Nanobody mutations against the USP7 MATH domain

A tryptophan in a surface loop marks this site on the MATH domain of rat ubiquitin carboxyl-terminal hydrolase 7 (USP7). Nearby lie strands bearing methionines, phenylalanines and an arginine, and another loop carrying tyrosine, proline and charged residues. All structures and effects here come from computational prediction, and none has been confirmed by experiment.

Target sequence: EATFQFTVERFSRLSESVLSPPCFVRNLPWKIMVMPRFYPDRPHQKSVGFFLQCNAESDSTSWSCHAQAVLKIINYRDDDKSFSRRISHLFFHKENDWGFSNFMAWSEVTDPEKGFIDDDKVTFEVFV

Starting nanobody (VHH): QVQLQESGGGLVQAGGSLRLSCTYSGQSLENYLIGWFRQAPGKERETVATIEWSTGDTQYADAVKGRFTISRDNAKDTVYLEMNSLKPEDTAVYYCASLNLRRSTFPYENWGQGTQVTVSS

Modelled complex:
């Protein structure tokens, strides 16, 4: 089990996916993946995509790991207001990430009055 | 893996109604967004309507708002597109497809083979 964080800078300007450095748990590398998401037909509903990725750079097809994790966006003003979602997934080479395309509304995370963004930075945390 | 199959197309007069069915199998759609799309000859495929399976939240293209309704039926493993007040410009091959909301992949997948809808004047 481990907890690791990744702070995405210039968050309001994020246009592509970003990956954290790896955190090794059970001898497998785990990364936080964050991206802006629009549903193809819902241009008004921008979301934060937040996924946990495992061992994606390996050529191996013989690894697998069933993991339960808590994915959290940190509220820097009040941790009781941090927002989290739980996952349970069998990670392997064909399904090496799992999470939420719509983890939180983009407008909520980027609202300066809500406590998730500071100096255009947002911190993501995974407990796995 | 989700597998999708369309049915219910046909010939209908302008002003008429038609219901399309998208039957799925393989696994639960709980984590999916399901969409209906259409493609007329010589045109790009366009989105018609979408539904998020777990919440029932729907979205419609402007051209079909108020006339078409997307819905789901858990008991029959089916997503429907009810089309009312049909116009000749609704003539197209209609497709359904799914998008996995829990994976980082973004494009719609699991496309059906399509069902023809023809609206005569």

Numbering runs sequentially along each chain and follows no antibody scheme. Each candidate mutates the best binder so far, the incumbent, and is compared with it.

The first candidate changes CDR3 with Arg102 to Val and Ser104 to His. Arg102 lies against target Trp98 and Phe100 and hydrogen-bonds to Gly99. Ser104 sits by target Met33 and Phe51, bonding to Arg37 and Asp97. For binding to the target, the pair is predicted to be strongly detrimental. No reliable pose emerges, so contacts cannot show which mutation is responsible.

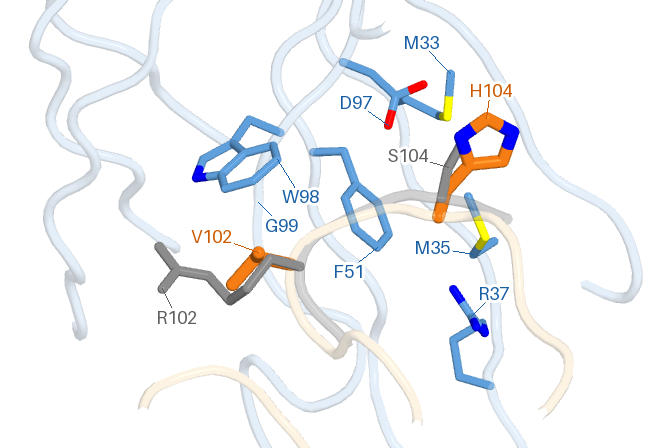
Ser104 to His and Arg102 to Val near target Met33, Phe51, Asp97 and Trp98, with old side chains gray, new ones orange and target residues blue. Each close-up shows one of several predicted models, with close polar atoms joined by dashes; only those that persist from model to model count as bonds in the text.

Next come Arg102 to Met and Thr105 to Ser, also in CDR3, where the threonine's backbone bonds to target Arg37. Given these mutations, the variant is expected to roughly equal the incumbent, which stays. Met102 keeps the contacts with target Trp98 and Phe100 and the backbone pairing with Gly99, while Ser105 only grazes Arg37. Arginine's long chain probably matters more here than its charge.

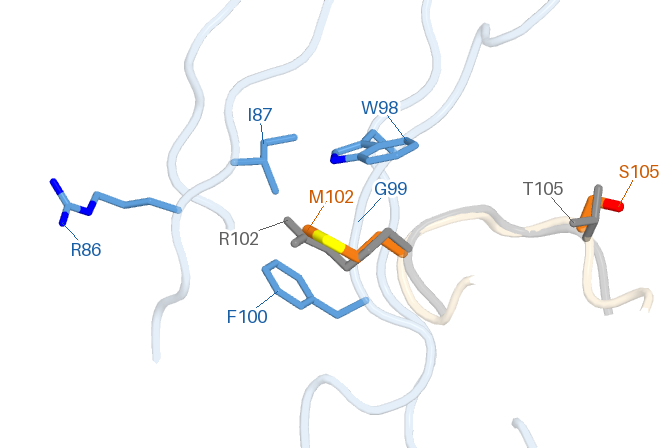
Arg102 to Met and Thr105 to Ser, with target Trp98, Gly99 and Phe100.

Another candidate joins Ser104 to Pro with Asp57 to Tyr, replacing a CDR2 residue that forms a salt bridge with target Arg42. We'd expect binding on par with the incumbent's, and neither mutation is kept. Tyr57 rests against target Arg42 and bonds to Gln45. Pro104 gives up the hydrogen bonds to target Asp97 but touches it along with Met33, Met35 and Phe51, so nonpolar contact may offset the lost bonds.

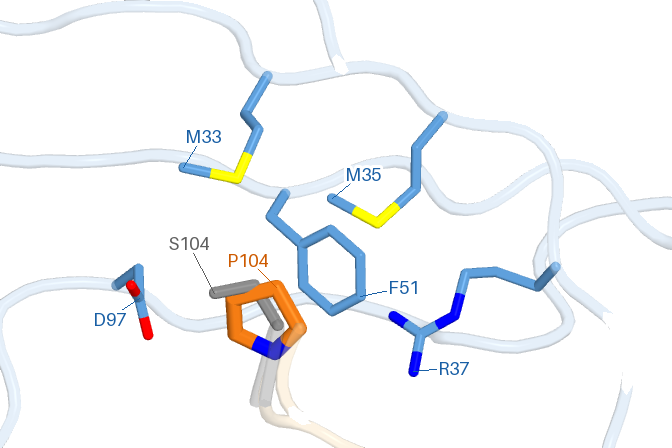
Ser104 to Pro among target Met33, Met35, Arg37, Phe51 and Asp97.

Ser104 to Lys is paired with Leu99 to Gln, at a CDR3 residue that touches target Pro40. Predicted binding after these mutations is sharply reduced, and the model finds no convincing arrangement. Lysine beside target Arg37 and a polar amide against Pro40 are both plausible liabilities.

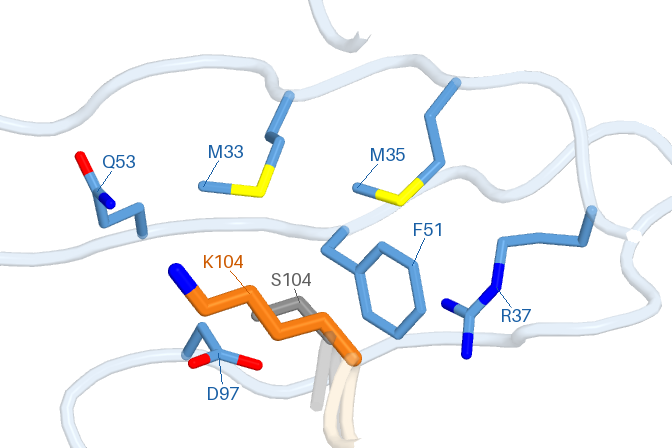
Ser104 to Lys near target Met33, Arg37, Phe51 and Asp97.

Asn31 to Asp in CDR1 comes with Pro107 to Ala in CDR3. The asparagine brushes target Trp98, and the proline has no lasting target contact. Modelled binding is better than the incumbent's, and both mutations are carried forward. Neither new residue steadily touches the target, and the salt bridge from binder Asp57 disappears, so the contacts do not explain the gain.

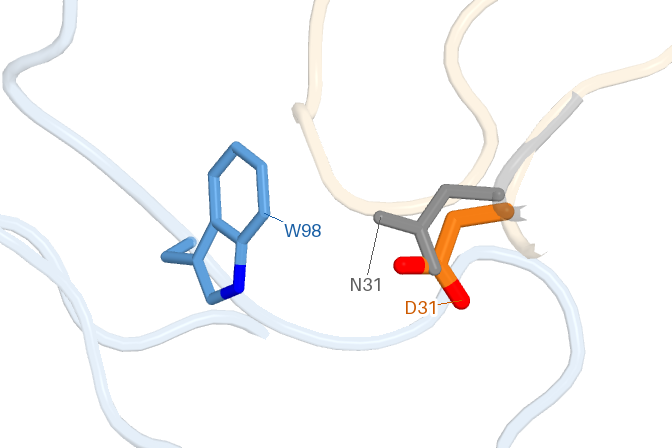
Asn31 to Asp, shown with target Trp98.

The binder is then changed by Arg102 to Asn and, further along CDR3, Tyr108 to Val. The old side chains meet target Trp98 and Phe100, and Pro40, respectively. What follows for binding is a predicted impairment, and the incumbent stands. The asparagine still touches target Trp98 and bonds to Gly99 but misses Phe100, while Val108 loses Pro40. Both may simply be too short.

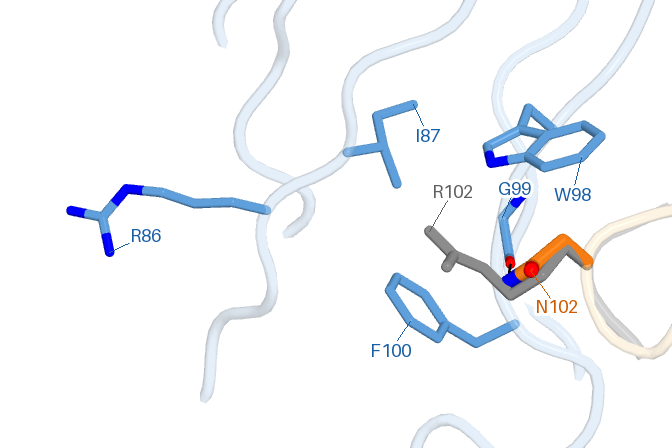
Arg102 to Asn beside target Trp98, Gly99 and Phe100.

Leu99 to Ile and Phe106 to Ile alter two CDR3 residues touching target Pro40, with the phenylalanine also meeting Arg37, Phe38, Tyr39 and Ser101. For binding, the pair is computed to be neutral and is set aside. Both isoleucines retain target Pro40, and Ile106 keeps Arg37 and Tyr39, suggesting that hydrophobic bulk can suffice without a ring.

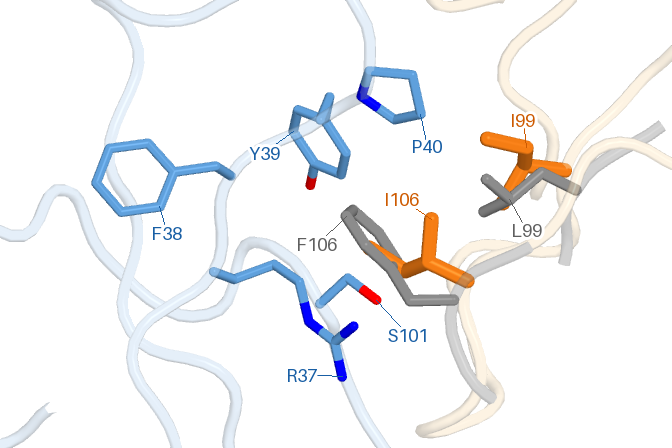
Phe106 to Ile and Leu99 to Ile, with target Arg37, Phe38, Tyr39 and Pro40.

Arg103 to Ile replaces a CDR3 residue leaning on target Trp98, while Tyr108 to Trp replaces the ring on Pro40. Given both, the variant is expected to surpass the incumbent, and it takes over. The new residues keep the same partners. Isoleucine may suit the target's indole better, or the larger ring may cover Pro40 more fully, but their shares cannot be separated.

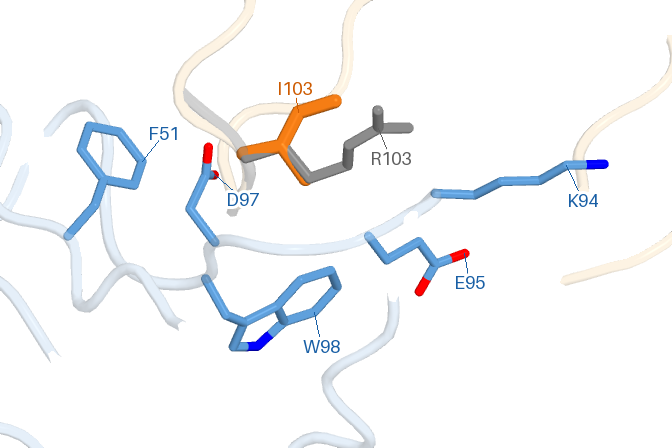
Arg103 to Ile near target Glu95, Asp97 and Trp98.

The following candidate combines Gln59 to Asn with Ser104 to Leu. Gln59, in CDR2, touches target Asp41 and Arg42, and Ser104 still bonds to Asp97. We'd expect weaker binding than the incumbent's, so the pair is dropped. Asn59 keeps target Arg42 and bonds to the Asp41 backbone. Leu104 touches target Met33, Phe51 and Asp97 but forms no hydrogen bond to the aspartate. Binder Leu33 and Glu52 also lose contacts with the target's Tyr39 loop, leaving the cause unclear.

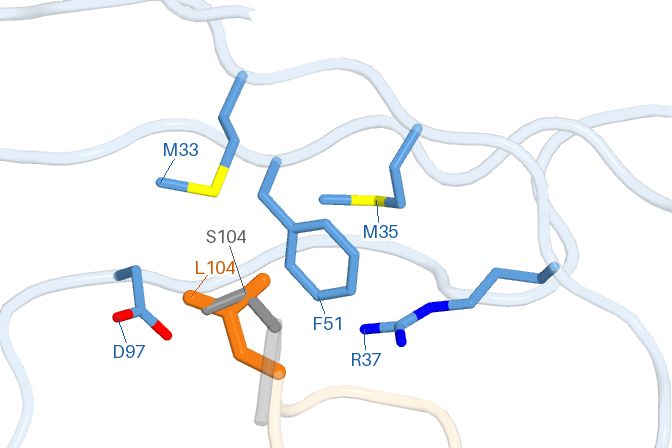
Ser104 to Leu among target Met33, Arg37, Phe51 and Asp97.

Ser104 to Leu returns with Thr105 to Ser, whose threonine now only skims target Arg37. Binding after these mutations is predicted to be greatly reduced, and the incumbent remains. Leu104 makes the same contacts as before, and Ser105 has no steady partner. Since Ser105 was tolerated earlier, these neighboring changes may disturb the loop jointly, though the contacts hardly account for so large a drop.

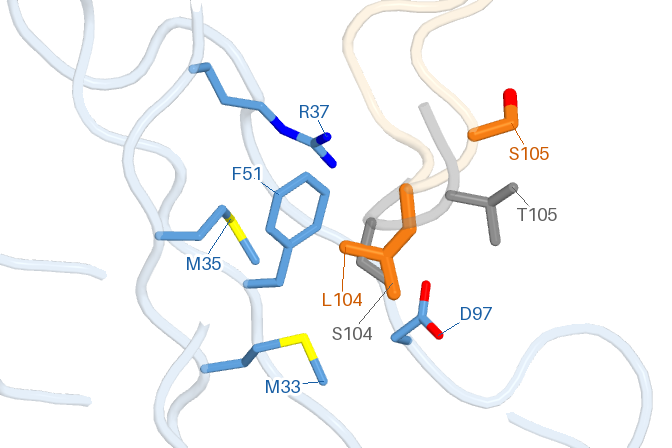
Ser104 to Leu and Thr105 to Ser, with target Met33, Arg37, Phe51 and Asp97.

Leu33 to Ile changes a CDR1 residue touching target Tyr39 and Pro40, and Thr58 to Asp changes a CDR2 residue at the fringe of target Arg42. Computed binding is about level with the incumbent's, and neither is adopted. Ile33 keeps only Tyr39, and Asp58 stays marginal, apparently too poorly placed for a salt bridge.

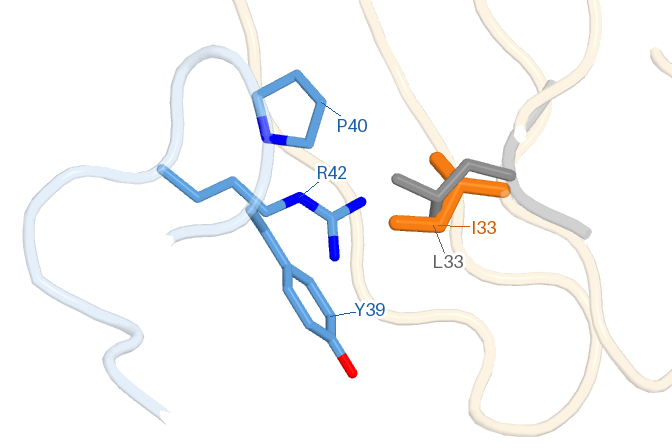
Leu33 to Ile beside target Tyr39, Pro40 and Arg42.

The binder next receives Arg102 to Phe, at the contact with target Trp98 and Phe100, and Trp108 to Phe, at target Pro40. What follows is a severe predicted impairment, with no dependable pose, and both are discarded. A rigid ring might fit poorly where flexible arginine and methionine do, but the smaller ring at 108 could also contribute.

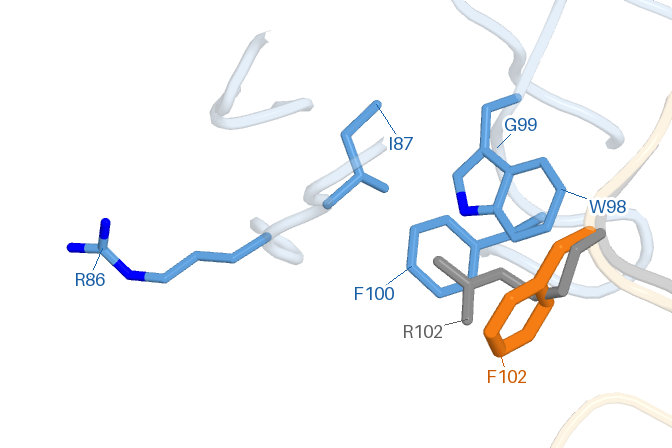
Arg102 to Phe near target Trp98, Gly99 and Phe100.

Asn100 to His, at a CDR3 residue just brushing target Trp98, accompanies Ser104 to Leu, which again replaces the serine bonded to target Asp97. For binding, this pair is predicted to be beneficial, and it becomes the incumbent. His100 settles against target Trp98, Leu104 repeats its earlier contacts, and binder Trp108 gains a hydrogen bond to target Asp41. The added ring contact is a plausible reason, since Leu104 fared poorly with other partners, but His100 is never tested alone.

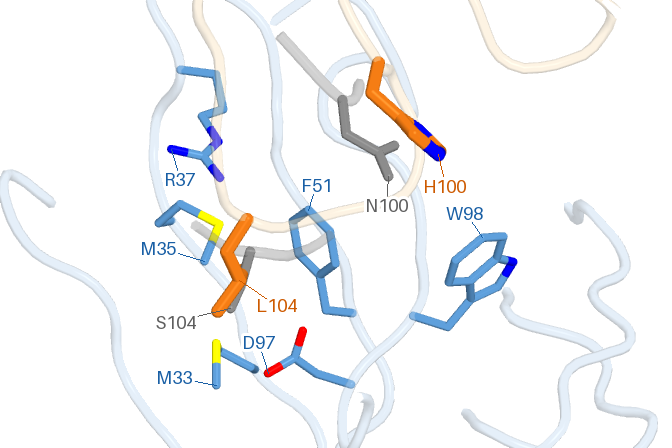
Ser104 to Leu and Asn100 to His, with target Met33, Phe51, Asp97 and Trp98.

Leu101 to Tyr and Ile103 to Thr both fall in CDR3. Leu101 pairs backbones with target Ser101 and touches Asn102, while Ile103 rests on target Trp98. The variant is expected to fall far short of the incumbent and is not kept. Those contacts survive, and Tyr101 adds target Phe100, but binder Thr47 and Gln59 lose their contacts with Asp41 and Arg42. A polar threonine may cover Trp98 poorly, although the size of the loss is unexplained.

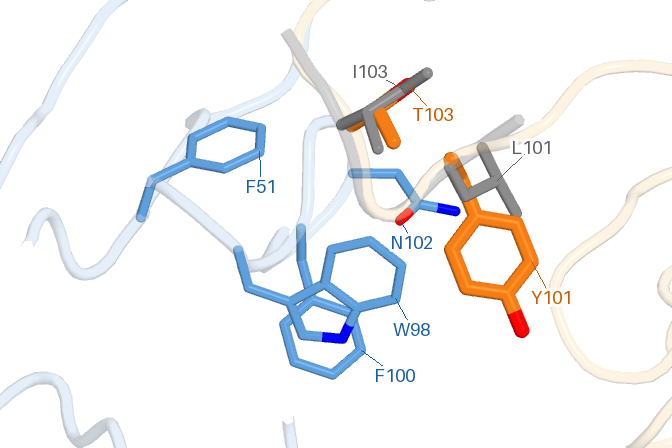
Leu101 to Tyr and Ile103 to Thr, with target Trp98, Phe100 and Asn102.

Leu33 to Phe, beside target Tyr39, is combined with Phe106 to Ala, whose ring spans target Arg37 through Pro40. We'd expect much weaker binding, and the incumbent holds. Phe33 reaches target Arg42 and Gln45 as well as Tyr39, but Ala106 loses steady contact, and binder Leu99 and Trp108 leave Pro40. The hydrophobic cluster around that proline probably comes apart.

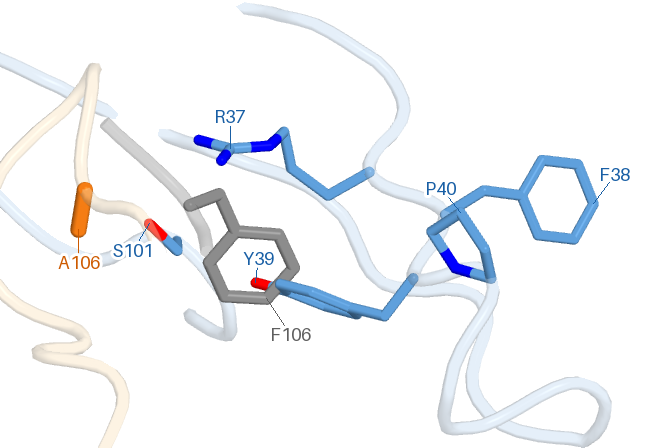
Phe106 to Ala, with target Arg37, Phe38, Tyr39 and Pro40.

The best design overall carries Asn31 to Asp, Asn100 to His, Arg103 to Ile, Ser104 to Leu, Pro107 to Ala and Tyr108 to Trp. Its predicted binding is far better than the starting nanobody's, with a confidently modelled interface.

Final sequence: QVQLQESGGGLVQAGGSLRLSCTYSGQSLEDYLIGWFRQAPGKERETVATIEWSTGDTQYADAVKGRFTISRDNAKDTVYLEMNSLKPEDTAVYYCASLHLRILTFAWENWGQGTQVTVSS

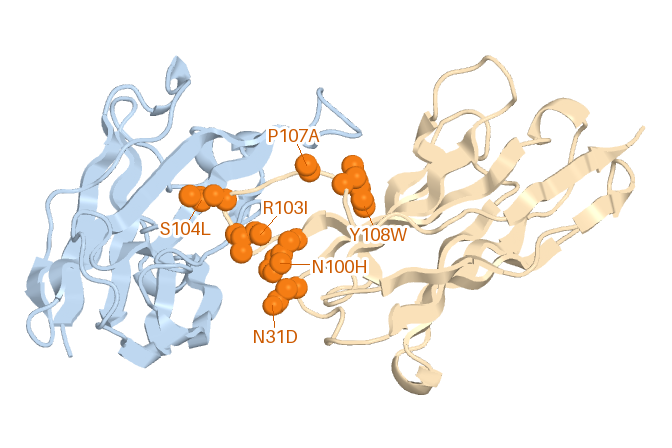
The final complex, with the target pale blue, the binder pale orange and side chains that differ from the start as orange spheres.

The predictions favor a CDR3 that covers target Trp98 and Pro40 while its backbone bonds to target Arg37, Gly99 and Ser101. Around Trp98, they favor binder His100, Ile103 and a long, flexible residue at 102, arginine or methionine, that also reaches target Phe100. Around Pro40, they favor leucine or isoleucine at binder 99, a substantial hydrophobe at 106 and a large aromatic at 108, with tryptophan in the best design. Binder 104, facing target Met33 and Phe51, accepts serine or proline, and leucine only in some combinations.

The mutations to avoid, each judged only as part of a pair, are valine, asparagine or phenylalanine at binder 102, histidine or lysine at 104, glutamine at 99, and smaller replacements such as Ala106 or Val108. Tyr101 with Thr103, and Leu104 with Ser105 or Asn59, are also disfavored.